# Fitting a nanobody to a charged helical surface on an almond protein

How does a binder grip a surface covered in charge? This site on a DUF4219 domain-containing protein from Prunus dulcis consists of helices and a loop, with a few nonpolar side chains set among glutamates, aspartates and lysines. Covering the nonpolar parts means displacing water from their charged neighbours, which carries a cost.

The target sequence: MASEPGTAELRTPVFNGENYEFWSIRMKTILKSHGLWDLVENGFDVSDPKPGKEEEEGSKVAEVEKSTMAEILMKDARALGLIQSAVSDQIFPKILNEETSKGAWDILKQEFRGDK

The starting nanobody: QVQLVESGGGLVQAGGSLRLSCAVSGRTSGIFVTGWFRQAPGKEREFVATINWIVDITLYADSVKGRFTISRDTAKNMVFLQMNSLKIEDTALYYCAVLGPGGVLLRVSPGDYDYWGQGTQVTVSS

Predicted starting complex, target first:
């Protein structure tokens, strides 16, 4: 609560299947405050996009790629954990098999967004 | 369709500095990696520096490490290349490029990048 009312005292809203629009707006704001929303919204590509090009980049480039993916995966796991903590036990089974934050988010959006 | 526009090139004396800008516009959702490349006359396009916008991890070519710094302004969809201690060998047409949506790994090959700008000329004189 120090200088930003939304940073120290943000309460994680718990989605129980009702009022998805309110929950999603508040949850999106929380994810933005952690720097995680871009990853949740857009996802990321886990596969190597350019087969056949692995040799020359050397071990230095491979080390940076390994480090980059590890950082992305850790950041995504934090986002996924926040989403999982923001749903009730009745909702959690719908997203329990999702391994990415985008996957979990998109299931809730597809099933509960306004048209339903 | 992503559009990239480089700016900030020009003529500078050896030992001087320039700052290049790359403005990224259009459908930018999921664009996470930007690279700078350069091409001197008669040579192939070569890697200079790249950055992942989500985790702020960078990679530099050995020839520019310690002299060039890549950075970004996410609010403005801009990436910068600060070039210090410029050498005559840095003379080239400088391009920015981005990976397609969802690409997160830093790539050093021009062939891995999907969208390119038109380039800005940097000329270093003695």
């Amino acid at each position: 609560m120090a200088s930003e009312p939304g940073t120290a005292e943000l309460r994680t809203p718990v989605f129980n299947g009702e009022n998805y629009e309110f929950w999603s707006i508040r949850m999106k704001t929380i994810l933005k405050s952690h720097g995680l929303w871009d990853l949740v919204e857009n996802g990321f590509d886990v596969s190597d996009p350019k087969p056949g090009k692995e040799e020359e980049e050397g071990s230095k480039v491979a080390e940076v790629e390994k480090s980059t993916m590890a950082e992305i995966l850790m950041k995504d796991a934090r986002a996924l954990g926040l989403i999982q903590s923001a749903v009730s036990d009745q909702i959690f089974p719908k997203i329990l098999n999702e391994e990415t934050s985008k996957g979990a988010w998109d299931i809730l959006k597809q099933e509960f967004r306004g048209d339903k | 369709q992503v559009q990239l526009v480089e700016s900030g090139g020009g003529l500078v004396q050896a030992g001087g500095s320039l700052r290049l800008s790359c403005a990224v516009s259009g459908r930018t959702s999921g664009i996470f990696v930007t690279g700078w490349f350069r091409q001197a006359p008669g040579k192939e396009r070569e890697f200079v520096a790249t950055i992942n916008w989500i985790v702020d991890i960078t990679l530099y070519a050995d020839s520019v490490k310690g002299r060039f710094t890549i950075s970004r302004d996410t609010a403005k969809n801009m990436v910068f290349l600060q070039m210090n201690s410029l050498k005559i060998e840095d003379t080239a047409l400088y391009y920015c490029a981005v990976l397609g949506p969802g690409g997160v790994l830093l790539r050093v090959s021009p062939g891995d990048y999907d969208y390119w700008g038109q380039g800005t000329q940097v000329t270093v004189s003695s």

Each chain is numbered sequentially, without an antibody numbering scheme, and every substitution is in the nanobody. All structures and binding effects here come from computation, not experiment.

## CDR3 and its neighbouring loops

Problem: In CDR3, R107 forms salt bridges with target D48 and E65 and rests against P49, while G111 grazes target K50. What does R107I+G111Q do?

Solution: Computed binding drops steeply from the starting design, and no reliable pose emerges. Isoleucine cannot form salt bridges, a plausible cause, though replacing the flexible glycine may also matter.

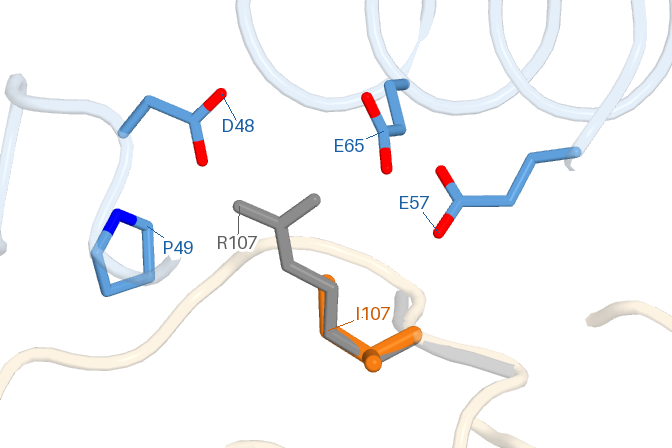
R107I laid onto the earlier pose near target D48, P49 and E65, with the old side chain gray, the new one orange and target residues blue. Dashes in these pictures mark polar contacts in a single prediction; a bond that most other predictions lack is treated as absent in the text.

Problem: F32 in CDR1 lies against target N42, and S109 in CDR3 brushes target K53. How does F32N+S109W fare?

Solution: It is predicted to bind worse. N32 only skims target G43, W109 finds no steady partner, and the nanobody's I54 loses its packing on target I72. The design seems to give up one aromatic contact without gaining another.

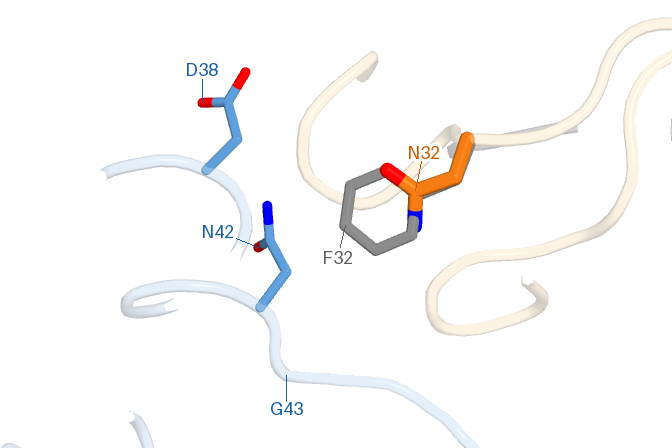
F32N beside target D38, N42 and G43.

Problem: I54 in CDR2 packs against target I72 and K75, with a backbone hydrogen bond to K75. The backbone of D112 in CDR3 bonds to target K50. What follows from I54D+D112E?

Solution: The pair is predicted to be strongly deleterious, and the pose becomes uncertain. D112E keeps its charge, so the likelier culprit is a carboxylate placed against nonpolar target I72.

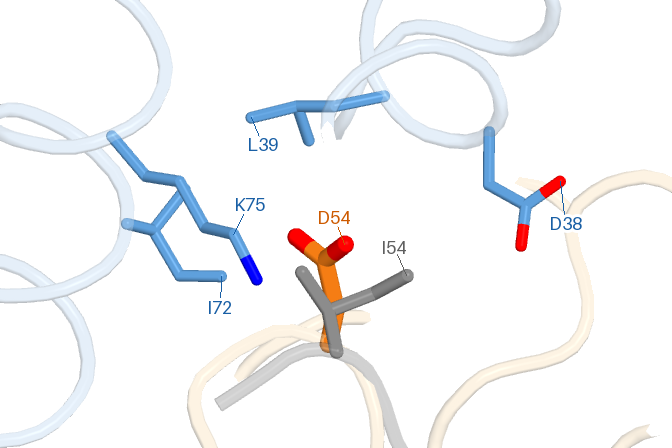
I54D laid onto the earlier pose near target L39, I72 and K75.

## CDR1 and the rim around target N42

Problem: S29 in CDR1 hydrogen-bonds to target N42, and L105 in CDR3 sits on target E65 and M69. Does S29H+L105M change the picture?

Solution: Computed binding goes down. M105 keeps the same partners, and nanobody L106 and V108 gain packing on target V64 and V61, respectively. H29, however, barely reaches target E41 and N42, and the missing hydrogen bond may outweigh those gains.

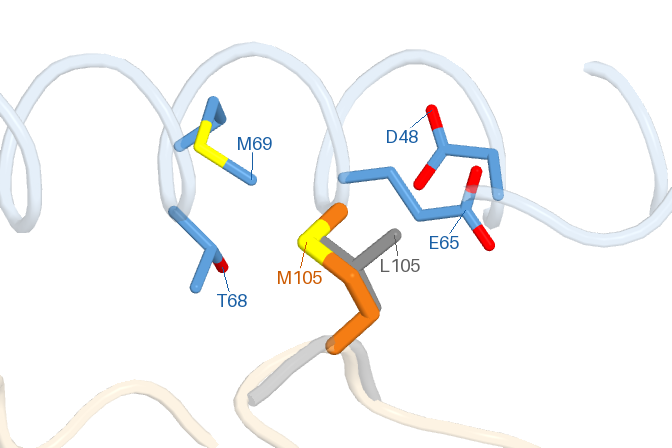
L105M among target E65, T68 and M69.

Problem: S29 still bonds to target N42, while G102 in CDR3 pairs backbone to backbone with target D45. What about S29Y+G102K?

Solution: This is expected to be a weaker binder. K102 keeps the backbone bond and packs on target N42, F44 and D45, but Y29 only grazes N42. Nanobody G30 and F32 lose their hold on that residue, and R107 leaves target P49. A disturbed CDR1 is a likely cost, though either substitution could cause it.

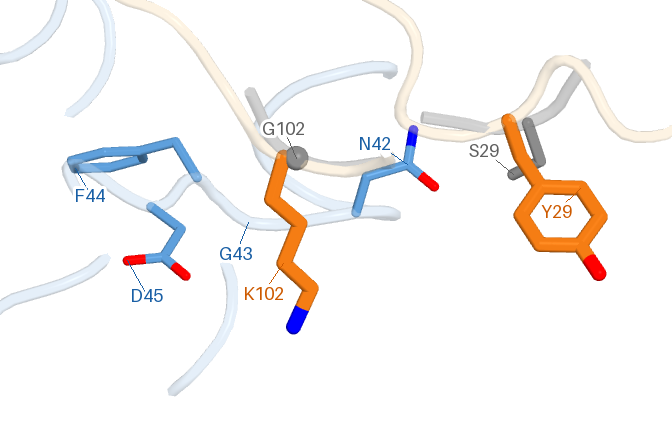
G102K, from the design also carrying S29Y, beside target N42, F44 and D45.

## CDR2 and the helix bearing target I72

Problem: V55 in CDR2 nestles against target E71 and I72, and G103 in CDR3 lightly touches target D45. Acidic residues are close to both, so how does V55R+G103R do?

Solution: It is predicted to bind far worse, with no dependable pose. Arginine may be too bulky at either position, whatever the attraction between charges.

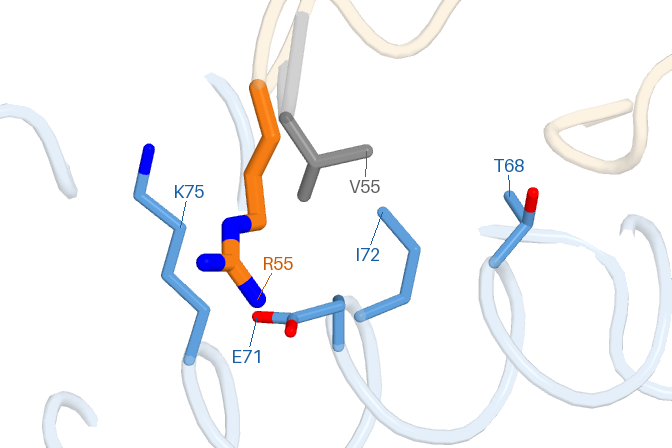
V55R laid onto the earlier pose near target E71, I72 and K75.

Problem: I54 contacts target I72 and K75, whereas S109 hardly meets target K53. What is the effect of I54L+S109Y?

Solution: Computed binding goes up, making this the best design so far. L54 keeps the packing on target I72 and the backbone bond to K75, while Y109 lies against target K53 and E57. Nanobody S29 gains a hydrogen bond to target E41, although G30 and F32 lose contacts with target N42. Tyrosine probably helps by covering the carbon stems of charged side chains. Size alone seems insufficient, since tryptophan found no steady contact here.

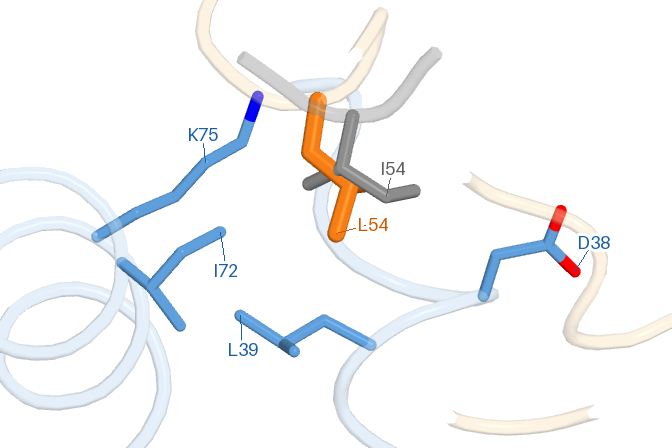
I54L among target L39, I72 and K75.

## Target D38 and the loop through D45

Problem: With I54L+S109Y in place, G30 just brushes target N42 and F32 rests on target D38. What does G30N+F32H bring?

Solution: A much weaker binder is expected. Both new residues merely skim target N42 and G43. Nanobody S29 loses its hydrogen bonds to target E41 and N42, and L54 comes off target I72. The glycine and phenylalanine may help set the shape of CDR1.

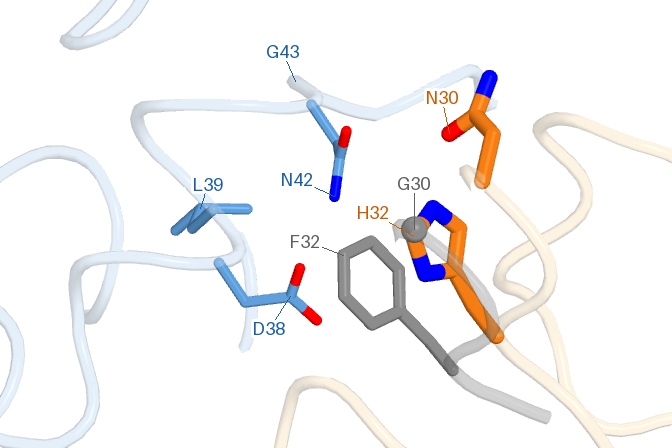
F32H and G30N near target D38, N42 and G43.

Problem: G102 offers only its backbone bond to target D45, and L105 covers target E65 and M69. How does G102R+L105F compare?

Solution: The pair is predicted to be beneficial and is carried forward. R102 keeps the backbone bond while lying along target N42, G43 and F44. F105 extends the leucine's footprint to target V46 and T68, and nanobody G30 gains a backbone bond to target D38. Broader packing is the likely reason. Lysine also added packing at 102, so that earlier loss may owe more to S29Y.

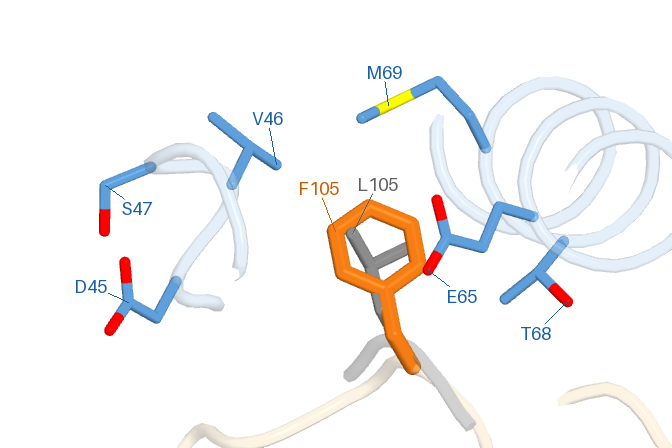
L105F among target V46, E65, T68 and M69.

Problem: S29 now hydrogen-bonds to target D38, E41 and N42. L54 packs on target L39 and K75, and its backbone bonds to K75. What happens with S29T+L54G?

Solution: Computed binding falls sharply. T29 retains a hydroxyl yet barely touches target E41 and N42, and nanobody G30 loses its bond to target D38. G54 keeps only the backbone bond. Crowding at 29 and lost packing at 54 could both contribute.

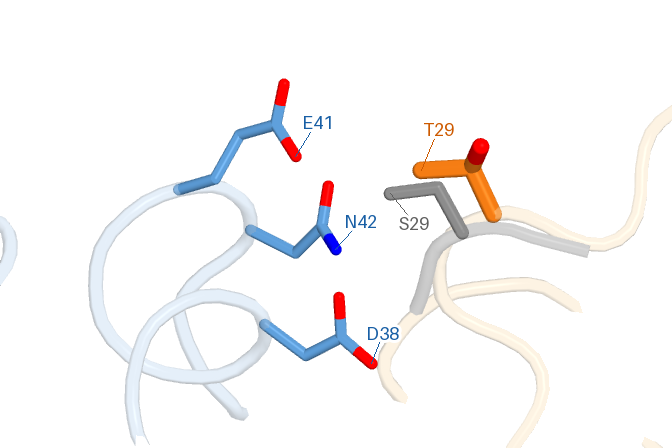
S29T beside target D38, E41 and N42.

Problem: L54 meets target L39 and K75, and R102 runs along target N42, G43 and F44. What if L54I+R102G restores both starting residues?

Solution: The reversal is predicted to be deleterious. I54 packs on target I72 and K75, but G102 is left with just its backbone bond. Nanobody S29 and G30 lose their bonds to target D38, although F32 picks up target L39. Since F105 and Y109 remain, at least one of L54 and R102 appears to be contributing.

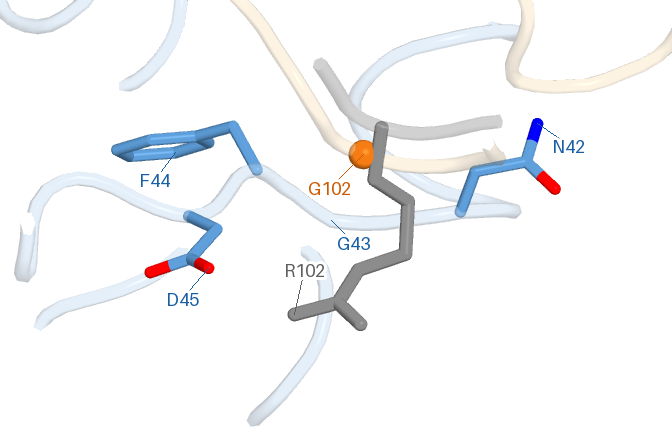
R102G beside target N42, G43, F44 and D45.

## The patch at target K50 and contacts across the interface

Problem: In the best design so far, neither W53 in CDR2 nor D112 in CDR3 touches the target steadily. Does W53L+D112Y make a difference?

Solution: It is predicted to bind better, and both substitutions stay. L53 still has no steady contact, but Y112 packs against target K50 and E54, and nanobody R102 gains a salt bridge with target D45. A ring covering lysine and glutamate stems may again be the reason, though an indirect effect of L53 is possible.

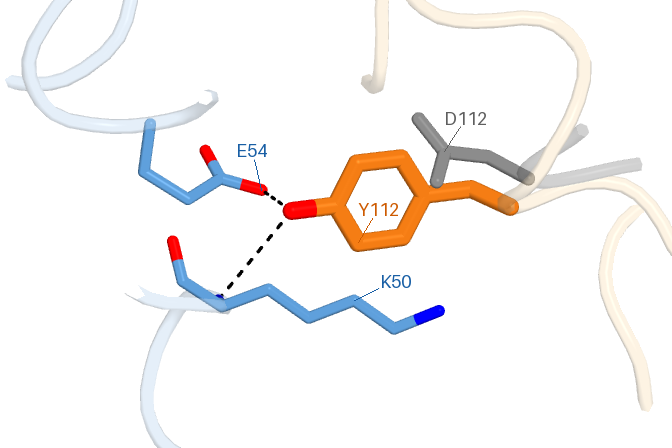
D112Y beside target K50 and E54.

Problem: V55 sits against target E71 and I72, while F105 spans target V46, E65, T68 and M69. How does V55Y+F105E turn out?

Solution: Computed binding plunges, and the nanobody cannot be placed with confidence. Glutamate would bring charge into a partly nonpolar patch beside target E65, which should repel it. Tyrosine may also overfill the valine's space.

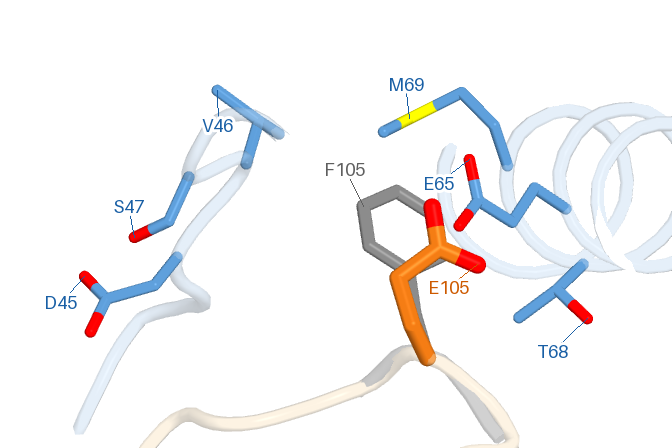
F105E laid onto the earlier pose among target V46, E65, T68 and M69.

Problem: S29 bonds to target D38, E41 and N42, and L59 in CDR2 lightly touches target V61 and V64. What comes of S29R+L59G?

Solution: This is expected to be a far weaker binder. R29 packs against target E41 and forms a salt bridge with it, but gives up serine's hydrogen-bond network. G59 has no steady contact, and framework D62 loses its salt bridge with target K60. The new charge pair apparently cannot offset these losses.

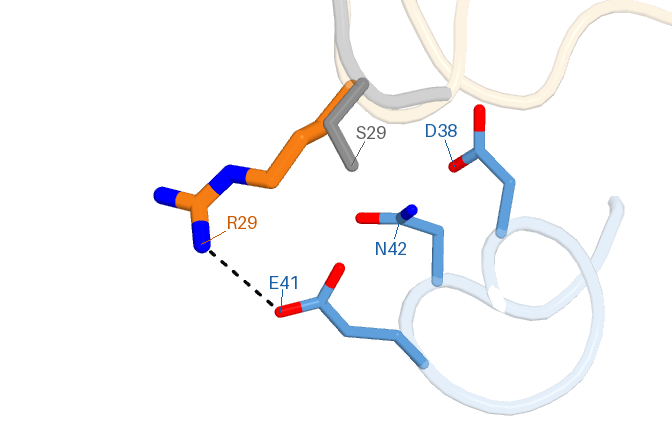
S29R beside target D38, E41 and N42.

Problem: The backbone of G30 bonds to target D38, and V55 packs on target E71 and I72. What does G30R+V55S do?

Solution: The predicted effect is strongly deleterious, with no trustworthy pose. Serine would shed nonpolar contact with target I72, while arginine may distort the CDR1 backbone.

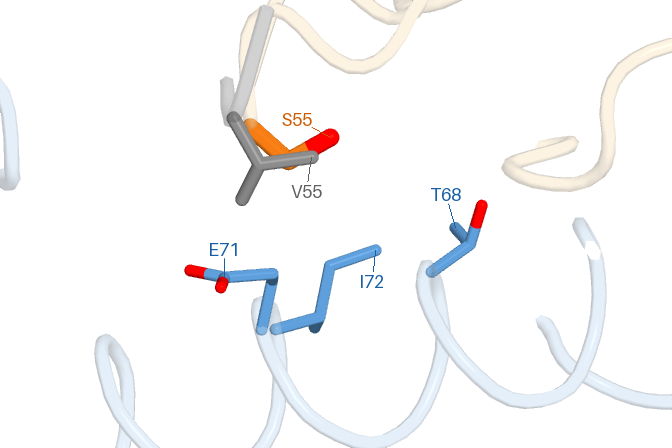
V55S near target T68, E71 and I72.

Problem: N52 in CDR2 grazes target T68 and I72, and Y112 rests on target K50 and E54. How does N52E+Y112F fare?

Solution: It is predicted to bind much worse, and its pose is unresolved. A new charge near target I72 is a reasonable suspect, but the contacts cannot separate that from the loss of tyrosine's hydroxyl.

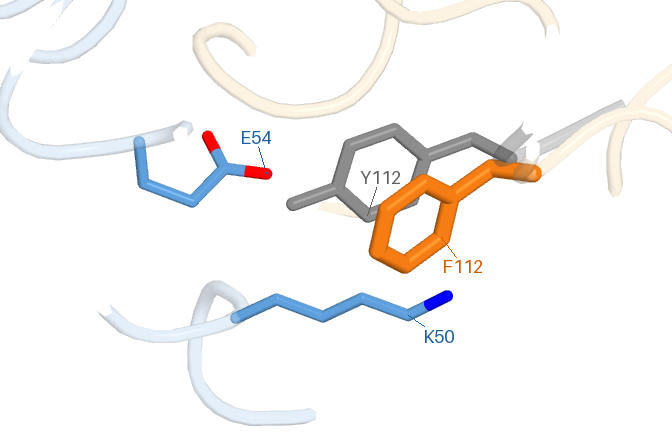
Y112F laid onto the earlier pose beside target K50 and E54.

## What this target wants from a binder

The best design overall carries W53L+I54L+G102R+L105F+S109Y+D112Y. It has a confidently modelled interface and is predicted to bind far better than the starting nanobody.

Its sequence: QVQLVESGGGLVQAGGSLRLSCAVSGRTSGIFVTGWFRQAPGKEREFVATINLLVDITLYADSVKGRFTISRDTAKNMVFLQMNSLKIEDTALYYCAVLGPRGVFLRVYPGYYDYWGQGTQVTVSS

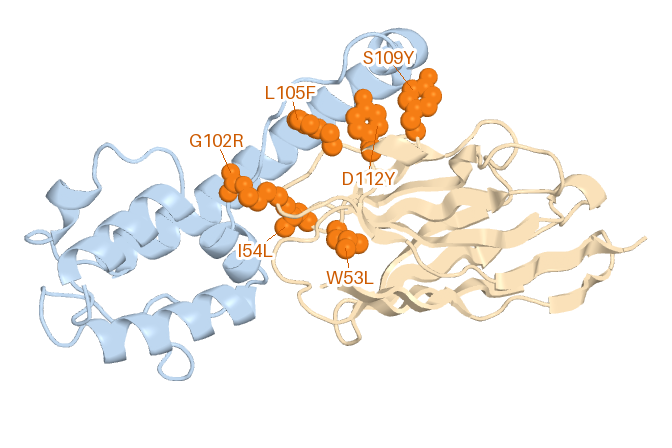
The final complex, with the target pale blue, the nanobody pale orange and side chains that differ from the start as orange spheres.

Substitutions always come in pairs here, so single-position preferences are inferences. The predictions favor a nonpolar centre: leucine at nanobody position 54 and valine at 55 around target I72, supported by nanobody I57 and V104, with phenylalanine at 105 over target V46, T68 and M69.

Around that centre, they favor arginine at 102 and 107, paired with target D45 and E65, respectively. Tyrosines at 109 and 112 suit the target's lysine and glutamate pairs, K53 with E57 and K50 with E54. CDR1 does best with its original small S29, flexible G30 and aromatic F32 against the target's D38 to N42 rim.

The predictions argue against acidic residues at 52, 54 or 105, anything larger than serine at 29, bulky or polar replacements for V55, and trimming 54 or 59 to glycine. Even on this acidic surface, a nearby opposite charge appears to be too little reason to add arginine unless the side chain also fits.